Nanobody replacements at a site on a Derxia DUF6156 family protein

A glutamate on one strand of the target, a DUF6156 family protein from Derxia, stands out at this site: it carries a negative charge right beside a stretch of hydrophobic side chains, and the starting nanobody meets it with arginines. All structures and outcomes here come from computation, and none from experiment.

Target sequence: MTVTTDTPVLRHFVTYTGVKLPLKLLDEVPESGLSNRNTFFRGWFDAEERVVKIEKSVYGEVELRHSYDYHPNGRVAKAVIELADEQTTVMTFDEDGGLLSSETSETDED

Starting nanobody: QVQLVESGGGLVQAEGSLRLSCLVSGDYPSGPTMGWYRQAPGKQREFVARISSKGSTKYADSVRGRFTISKDNSKKTLYLQMGSLQPEDTAVYYCRLLANMIYWGQGTQVTVSS

Computed backbone of the complex, before any changes:
């Protein structure tokens, strides 16, 4: 039996940079440093320290979420982008970073 | 970087019309959902209209039948045609784009006098 029990490590950040996937989270803070922050990011990191999930928290609500799977070479293979409970985009990429597919769905949340 | 620049706001008499534009620049994934929001003084920002990647539209009840959202992909521009304007439509109008993140413009003021 092979049990994949690697639990991603949760880390907290003040902001991010870049427009490419995955987002680069910046200004890491301990959880104790969040007490007076209305906006911050959660990032979950795998054993190779690659981010596998990102959440942006705004006033206690998750405003957006990214989920990532990776090719063995470390490049993103799949990204799931969930924005404001309004839009979900699923993208897949080849091993050279080329976009293979992109599918967007919308919900009727106001 | 993605940038959103709104234009077309101004002062208009009640029952008048305005057309807002939002020019999008920068690199983003194809097919984003785009929309308009507004914020009146002392109030929270509220949804006005959105257009999906596939062209499906949705409107707030307060503007349905009076406002029309559209986009021109070749010009990378989102539009809001506002008709039958009333004083309660007075607000700063913001363009929003849903891509890999949520992007907002700086807003354009619309003032409807009675």
């Amino acid at each position: 039996m092979t049990v994949t029990t690697d639990t991603p490590v949760l880390r907290h950040f003040v902001t991010y940079t870049g427009v490419k996937l995955p987002l680069k989270l910046l200004d890491e803070v301990p959880e104790s440093g969040l007490s007076n922050r209305n906006t911050f990011f959660r990032g979950w990191f795998d054993a190779e320290e690659r981010v596998v999930k990102i959440e942006k928290s705004v006033y206690g609500e998750v405003e957006l979420r990214h989920s990532y799977d990776y090719h063995p070479n470390g490049r993103v293979a799949k990204a799931v982008i969930e924005l404001a409970d309004e839009q979900t985009t699923v993208m897949t990429f080849d091993e050279d970073g080329g976009l293979l597919s992109s599918e967007t769905s919308e919900t009727d949340e106001d | 970087q993605v940038q959103l620049v709104e234009s077309g706001g101004g002062l208009v008499q009640a029952e008048g019309s305005l057309r807002l534009s939002c020019l999008v620049s920068g690199d983003y994934p194809s097919g984003p959902t785009m929309g308009w929001y507004r914020q009146a003084p002392g109030k929270q920002r509220e949804f006005v209209a959105r257009i999906s990647s596939k062209g499906s539209t949705k409107y707030a009840d307060s503007v349905r039948g009076r406002f029309t959202i559209s986009k021109d992909n070749s010009k990378k521009t989102l539009y809001l045609q506002m008709g039958s304007l009333q004083p309660e439509d007075t607000a700063v109008y913001y363009c929003r784009l849903l891509a890999n993140m949520i992007y907002w413009g700086q807003g354009t003021q619309v003032t409807v006098s009675s």

Numbering runs sequentially along each chain and follows no antibody scheme. The glutamate is target E86, salt-bridged to binder R50 and R96. In the binder's CDR3, L98, M101 and I102 cover target Y16, L23, L64 and L83, while CDR1 and CDR2 reach the polar target residues Q87, E106, D108 and D110. Each design is made from, and compared with, the best so far, called the reference. At first this is the starting nanobody.

1. What happens with T33->S in CDR1 and L98->F in CDR3? Prediction: a large loss. In the reference, binder T33 hydrogen-bonds to target Q87 and E106, and binder L98 rests against target L83, E86 and Q87. The variant cannot be placed reliably, so its contacts are unknown. A phenyl ring may fit poorly here, but either replacement could be responsible.

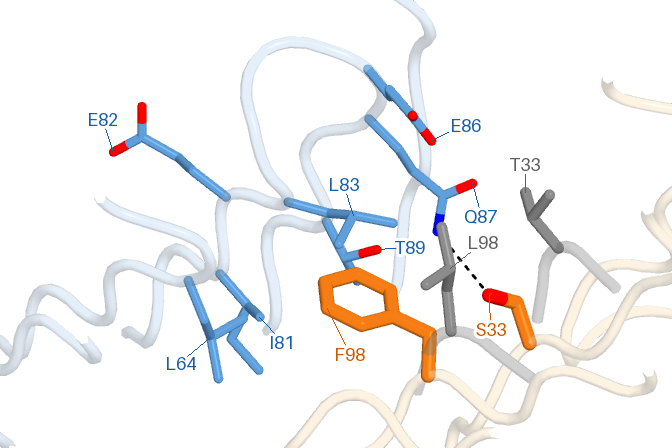
L98->F and T33->S near target L83, E86 and Q87, with old side chains gray, new ones orange and target residues blue. In every panel, a dashed line is a polar contact in that particular model; the text goes by what most predictions agree on, which may be fewer bonds.

2. How does CDR3 fare with the positive charges of L98->K and A99->R? Prediction: the loss is large. Binder L98 and, more loosely, A99 lie against target L83 in the reference, and no dependable complex emerges once they are replaced. Although the target is acidic overall, this spot is partly hydrophobic and may be a costly place to bury charge.

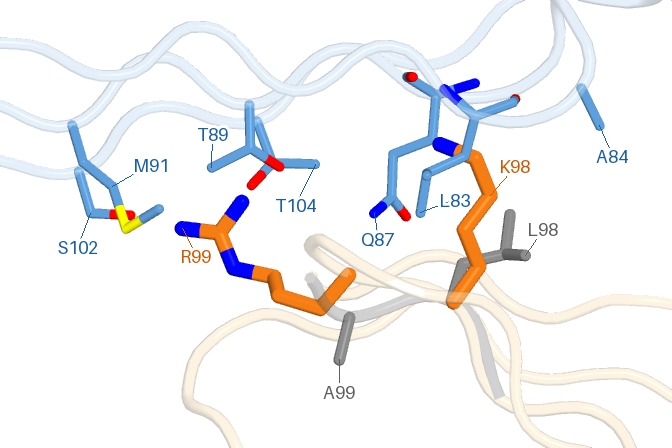
L98->K and A99->R laid onto the reference pose, near target L83, Q87 and M91.

3. What follows from S52->K in CDR2 with A99->V in CDR3? Prediction: a large loss results. Binder S52 sits against target E106, so lysine might seem a natural partner, but the model finds no convincing arrangement. Both replacements enlarge small residues, which makes crowding a possible cause.

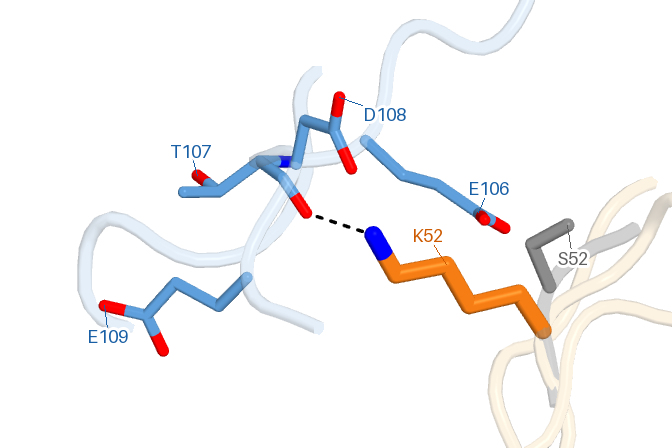
S52->K near target E106, D108 and E109.

4. How do M34->L in CDR1 and S52->N compare with the reference? Prediction: they bring a loss. Binder position 34 makes no lasting target contact either way. N52 adds a hydrogen bond to target E106, but the backbone hydrogen bonds linking binder T33 to target Q87 and binder S53 to target E106 disappear. The new bond may not repay that cost.

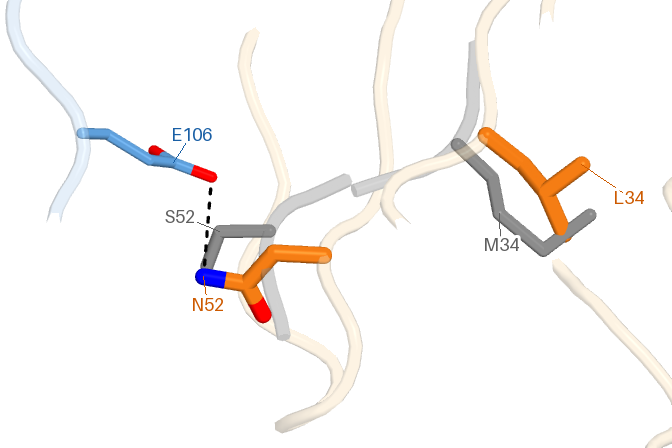
S52->N and M34->L, shown with target E106.

5. What comes of P29->L in CDR1 and N100->T in CDR3? Prediction: a gain, and this design becomes the reference. Where proline had no stable contact, binder L29 meets target L21 and M91. Binder T100 gives up asparagine's hydrogen bond to the target V19 backbone, keeps the backbone bond to H66, and settles against L21 and I81. Covering more hydrophobic surface probably helps, though the credit cannot be divided.

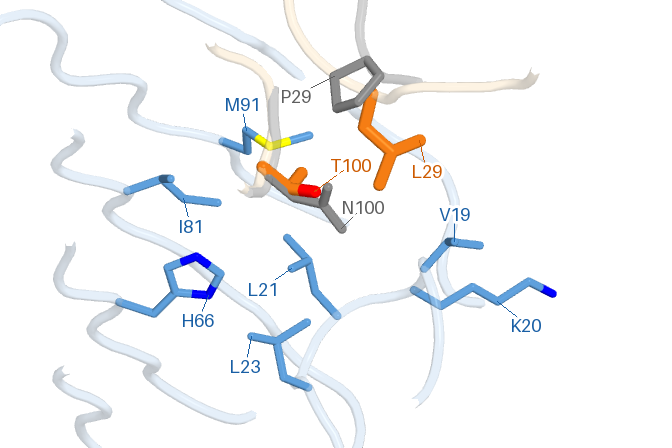
N100->T and P29->L near target L21, H66, I81 and M91.

6. What is the effect of L29->Y with R96->I in CDR3? Prediction: a large loss, with no trustworthy placement of the binder. The replacements remove the leucine lying on target L21 and M91 and an arginine paired with target E86. Isoleucine cannot form that salt bridge, and tyrosine may be too bulky for the leucine's place.

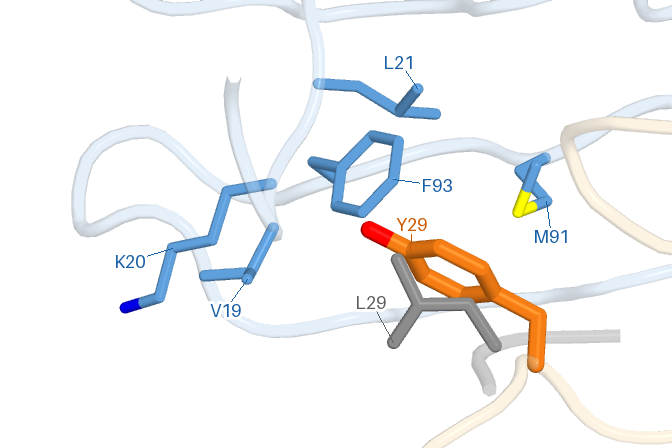
L29->Y near target L21, M91 and F93.

7. Where do K58->E in CDR2 and M101->Y in CDR3 lead? Prediction: to a loss. Binder K58 lay against target D110, whereas E58 only grazes target E109 and may be repelled by this acidic stretch. Binder Y101 keeps target Y16 and L64 and adds a hydrogen bond to K56, but lacks the flexible methionine's contact with L23.

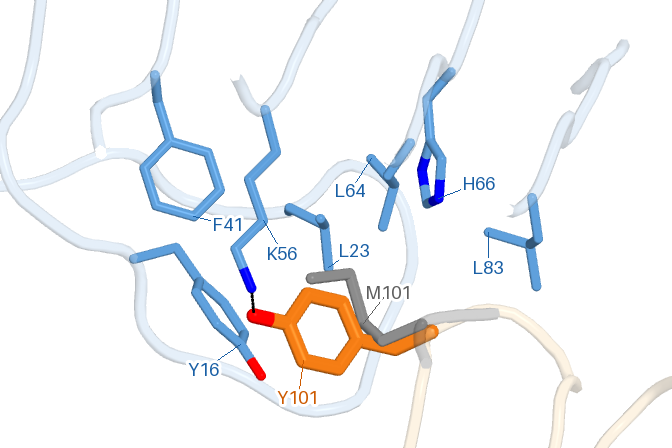
M101->Y among target Y16, L23, K56 and L64.

8. What do G31->A in CDR1 and A99->D do? Prediction: essentially no change. Both binder positions are marginal to the interface: A31 loses glycine's faint contacts, and D99 only brushes target I81 and L83. Some contacts elsewhere vanish, including binder L29 with target M91, without evident cost. Design 5 remains the reference.

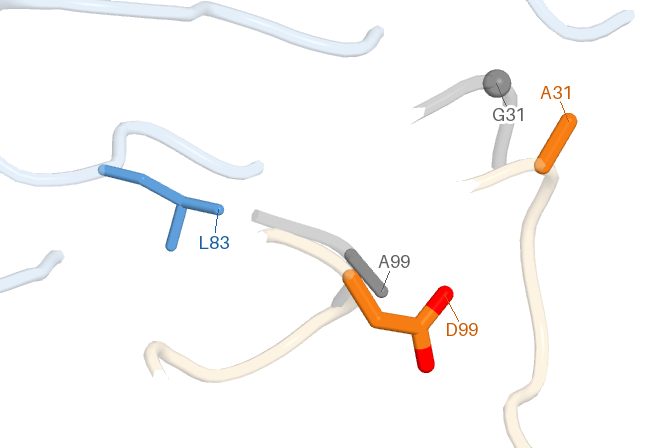
A99->D and G31->A, shown with target L83.

9. How does the binder respond to L29->F and L98->F together? Prediction: with a large loss. The leucines fitted against target L21 and M91 and against L83, E86 and Q87, respectively, while the variant has no reliable bound position. Both positions stay hydrophobic, so size or shape is the likelier problem.

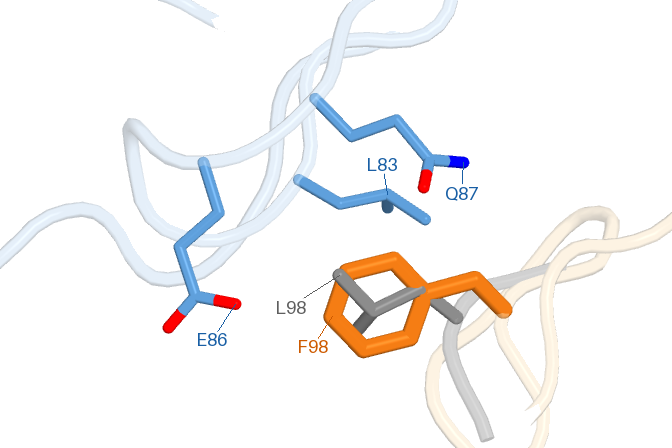
L98->F beside target L83, E86 and Q87.

10. What if L98->F is paired with T33->V? Prediction: the design suffers a large loss. Binder V33 touches target Q87 but lacks threonine's hydrogen bonds to it. Binder F98 reaches target L64 and I81, yet loses E86 and the backbone bond to Q87, and binder S52 and S53 let go of target E106. The ring may win its packing at the expense of the polar contacts nearby.

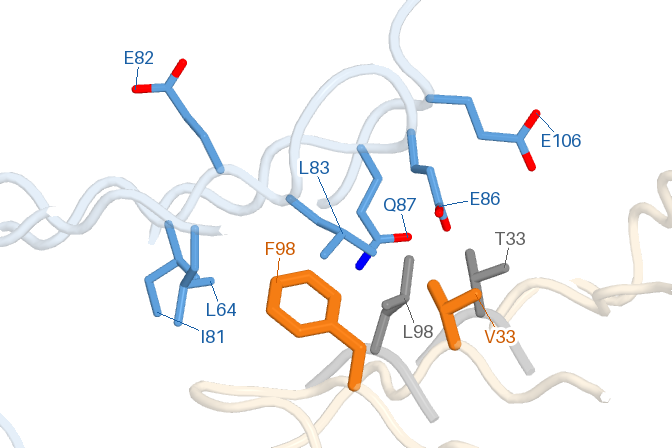
L98->F and T33->V near target L64, I81, L83, Q87 and E106.

11. What results from T100->L and I102->Y, both in CDR3? Prediction: a loss. Binder L100 keeps target L21 and H66 but drops I81, while binder Y102 trades contact with target A84 for a hydrogen bond to E86. Binder L29 and M101 also part from target L21 and L23, respectively, suggesting that the larger side chains disturb their neighbors' fit.

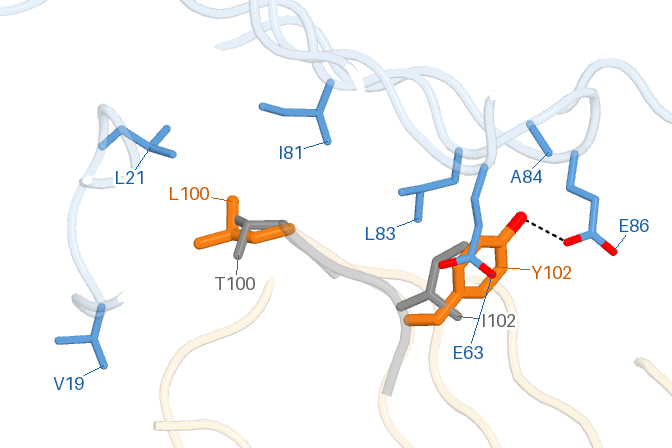
T100->L and I102->Y near target L21, E63, I81 and E86.

12. How does L29->E fare alongside R50->F in CDR2? Prediction: this pair gives a large loss, and the bound arrangement is uncertain. Binder R50 formed salt bridges with target E86 and D110, which phenylalanine cannot do. Glutamate puts a charge where binder L29 met target L21 and M91. Either mismatch could suffice.

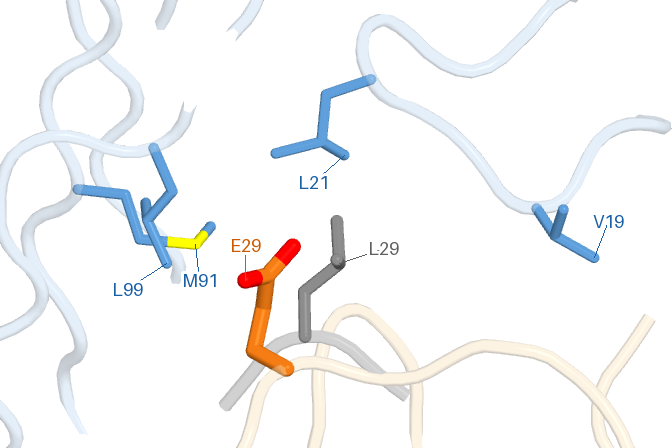
L29->E near target V19, L21 and M91.

13. What is the outcome of K58->H with A99->S? Prediction: neither gain nor loss, so the reference stays. Binder H58 exchanges contact with target D110 for a hydrogen bond to D108 and packing against E109. Binder S99 is as peripheral as alanine was, and binder L29 loses target L21. These changes may roughly cancel.

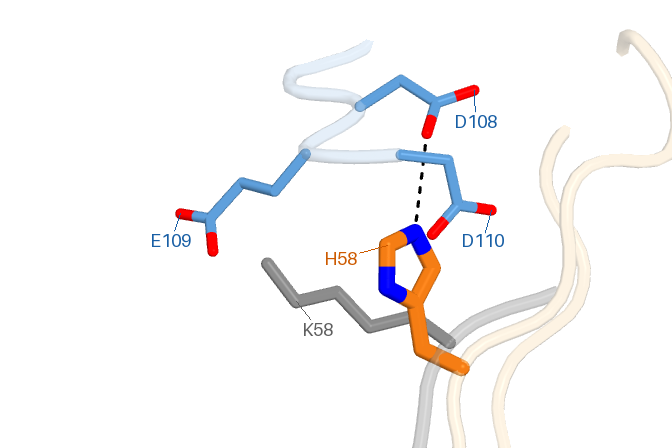
K58->H beside target D108, E109 and D110.

14. What happens when G31->L accompanies L98->P? Prediction: a large loss, leaving no credible model of the complex. Binder L98 supplied both packing and a backbone hydrogen bond to target Q87. Proline restricts the backbone and lacks an amide hydrogen, so it may distort this segment. Leucine may also be cramped where binder G31 skimmed target Q87 and T104.

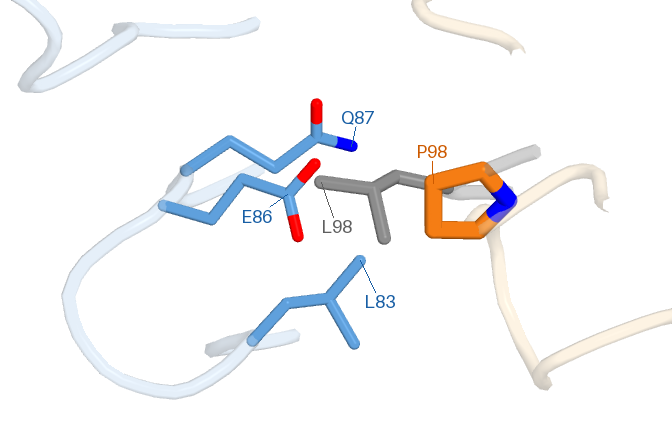
L98->P beside target L83, E86 and Q87.

15. How do S53->T in CDR2 and A99->V work out? Prediction: as a loss. Binder S53 hydrogen-bonded to target E106, whereas T53 hardly reaches it, and V99 adds no firm contact. Binder Q1 gains a hydrogen bond to target Y16, but binder T33, S52 and K58 all shed contacts. Threonine's extra methyl group may upset the approach to E106.

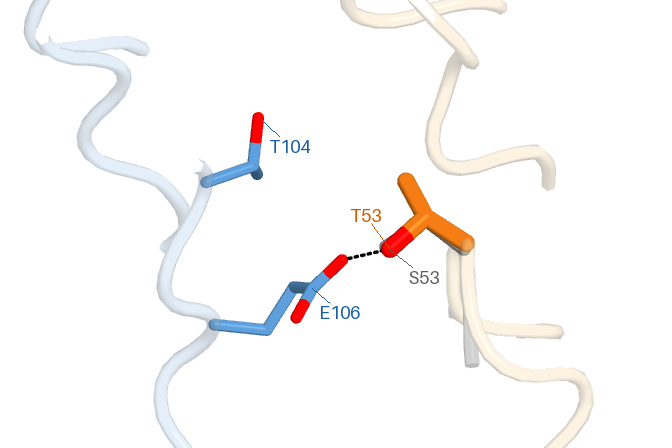
S53->T near target T104 and E106.

16. What do S52->Y and L98->V produce? Prediction: a gain, making this the new reference. Binder Y52 still lies on target E106, and the smaller V98 keeps only target L83. The binder shifts: its L29 reaches target V19, its S30 hydrogen-bonds to target S102, and its R50 presses against target E86. Binder S53 loses its bonds to E106, and T33 its backbone bond to Q87. The benefit may lie in the overall reseating, which neither replacement can claim alone.

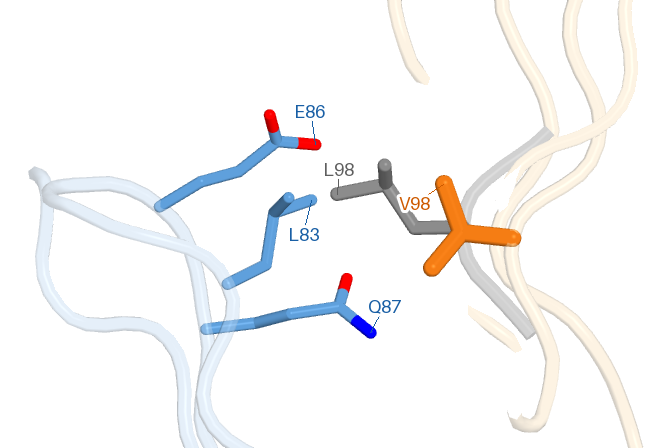
L98->V beside target L83, E86 and Q87.

17. What about Y52->H and V98->Q at the same positions? Prediction: a large loss follows. The reference has binder Y52 on target E106 and binder V98 on target L83, but the variant's contacts cannot be established. Glutamine is longer and more polar than valine and probably suits L83 poorly, although histidine may contribute too.

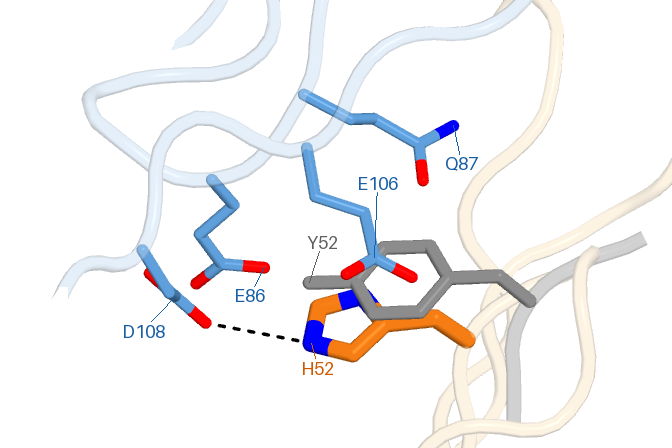
Y52->H near target E86, Q87, E106 and D108.

18. How does CDR1 take Y28->S and S30->G? Prediction: about level with the reference, which is kept. Binder S28 loses tyrosine's light touch on target V19, and G30 lacks serine's hydrogen bond to target S102. Binder L29 moves from target V19 to F93, and binder T100 gains target M91. A salt bridge between binder K58 and target D108 also goes, perhaps offsetting the new packing.

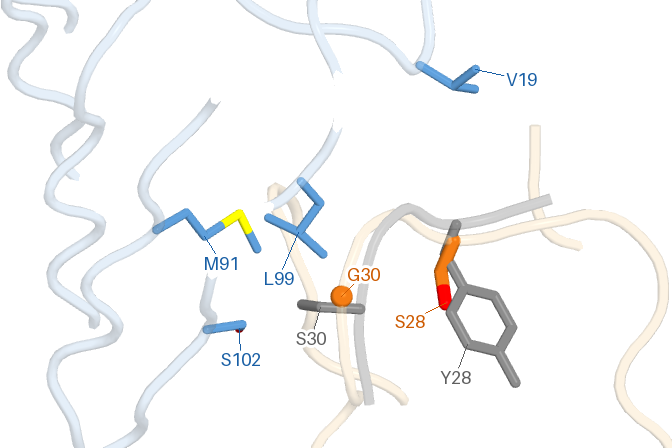
S30->G and Y28->S near target V19, M91, L99 and S102.

19. What does S30->G give with S56->N in CDR2? Prediction: a gain, and both replacements are kept. The hydrogen bond to target S102 again disappears, binder L29 exchanges target V19 for F93, and binder T100 adds target M91. Binder N56, like serine, scarcely meets target E106. Glycine may let CDR1 settle onto hydrophobic surface, but design 18 shares that packing without a gain, so keeping Y28 or adding N56 probably matters as well.

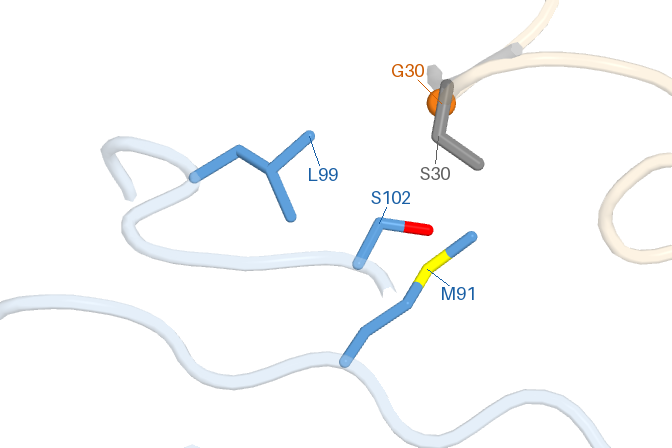
S30->G near target M91, L99 and S102.

The best design overall is design 19, which carries P29->L, S30->G, S52->Y, S56->N, L98->V and N100->T. It shows a large predicted gain over the starting nanobody, and its interface is modelled with confidence.

Final nanobody: QVQLVESGGGLVQAEGSLRLSCLVSGDYLGGPTMGWYRQAPGKQREFVARIYSKGNTKYADSVRGRFTISKDNSKKTLYLQMGSLQPEDTAVYYCRLVATMIYWGQGTQVTVSS

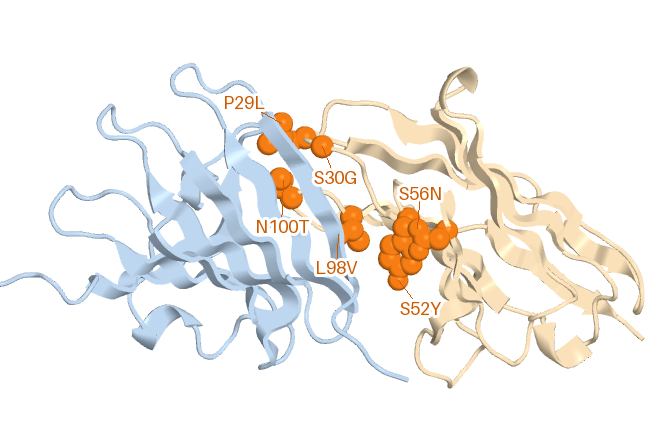
The whole final complex, with the target pale blue, the binder pale orange and side chains that differ from the start as orange spheres.

The predictions favor a binder that covers this target's hydrophobic surface with moderately sized, nonaromatic side chains. Binder L29 lies on target L21, M91 and F93, and binder V98 on target L83. Binder T100 covers target L21, I81 and M91 while holding a backbone hydrogen bond to H66. Binder M101 reaches target Y16, L23, F41 and L64, and binder I102 meets target E63, L64 and L83.

Around that core, the predictions favor keeping charged and polar partners. Binder R50 and R96 pair with target E86, binder K54 pairs with target E103, and binder T33 hydrogen-bonds to target Q87. Binder Y52 rests on target E106, and binder D27 on target V19. Binder position 99 appears to tolerate serine or aspartate.

The predictions disfavor designs with a ring, a charge or a polar group at binder position 98, aromatic residues at 29, 101 or 102, or the removal of either arginine facing E86. Because replacements came in pairs, these preferences are inferences about single positions. An added hydrogen bond is no guarantee of a predicted gain, especially when neighboring contacts are lost along the way.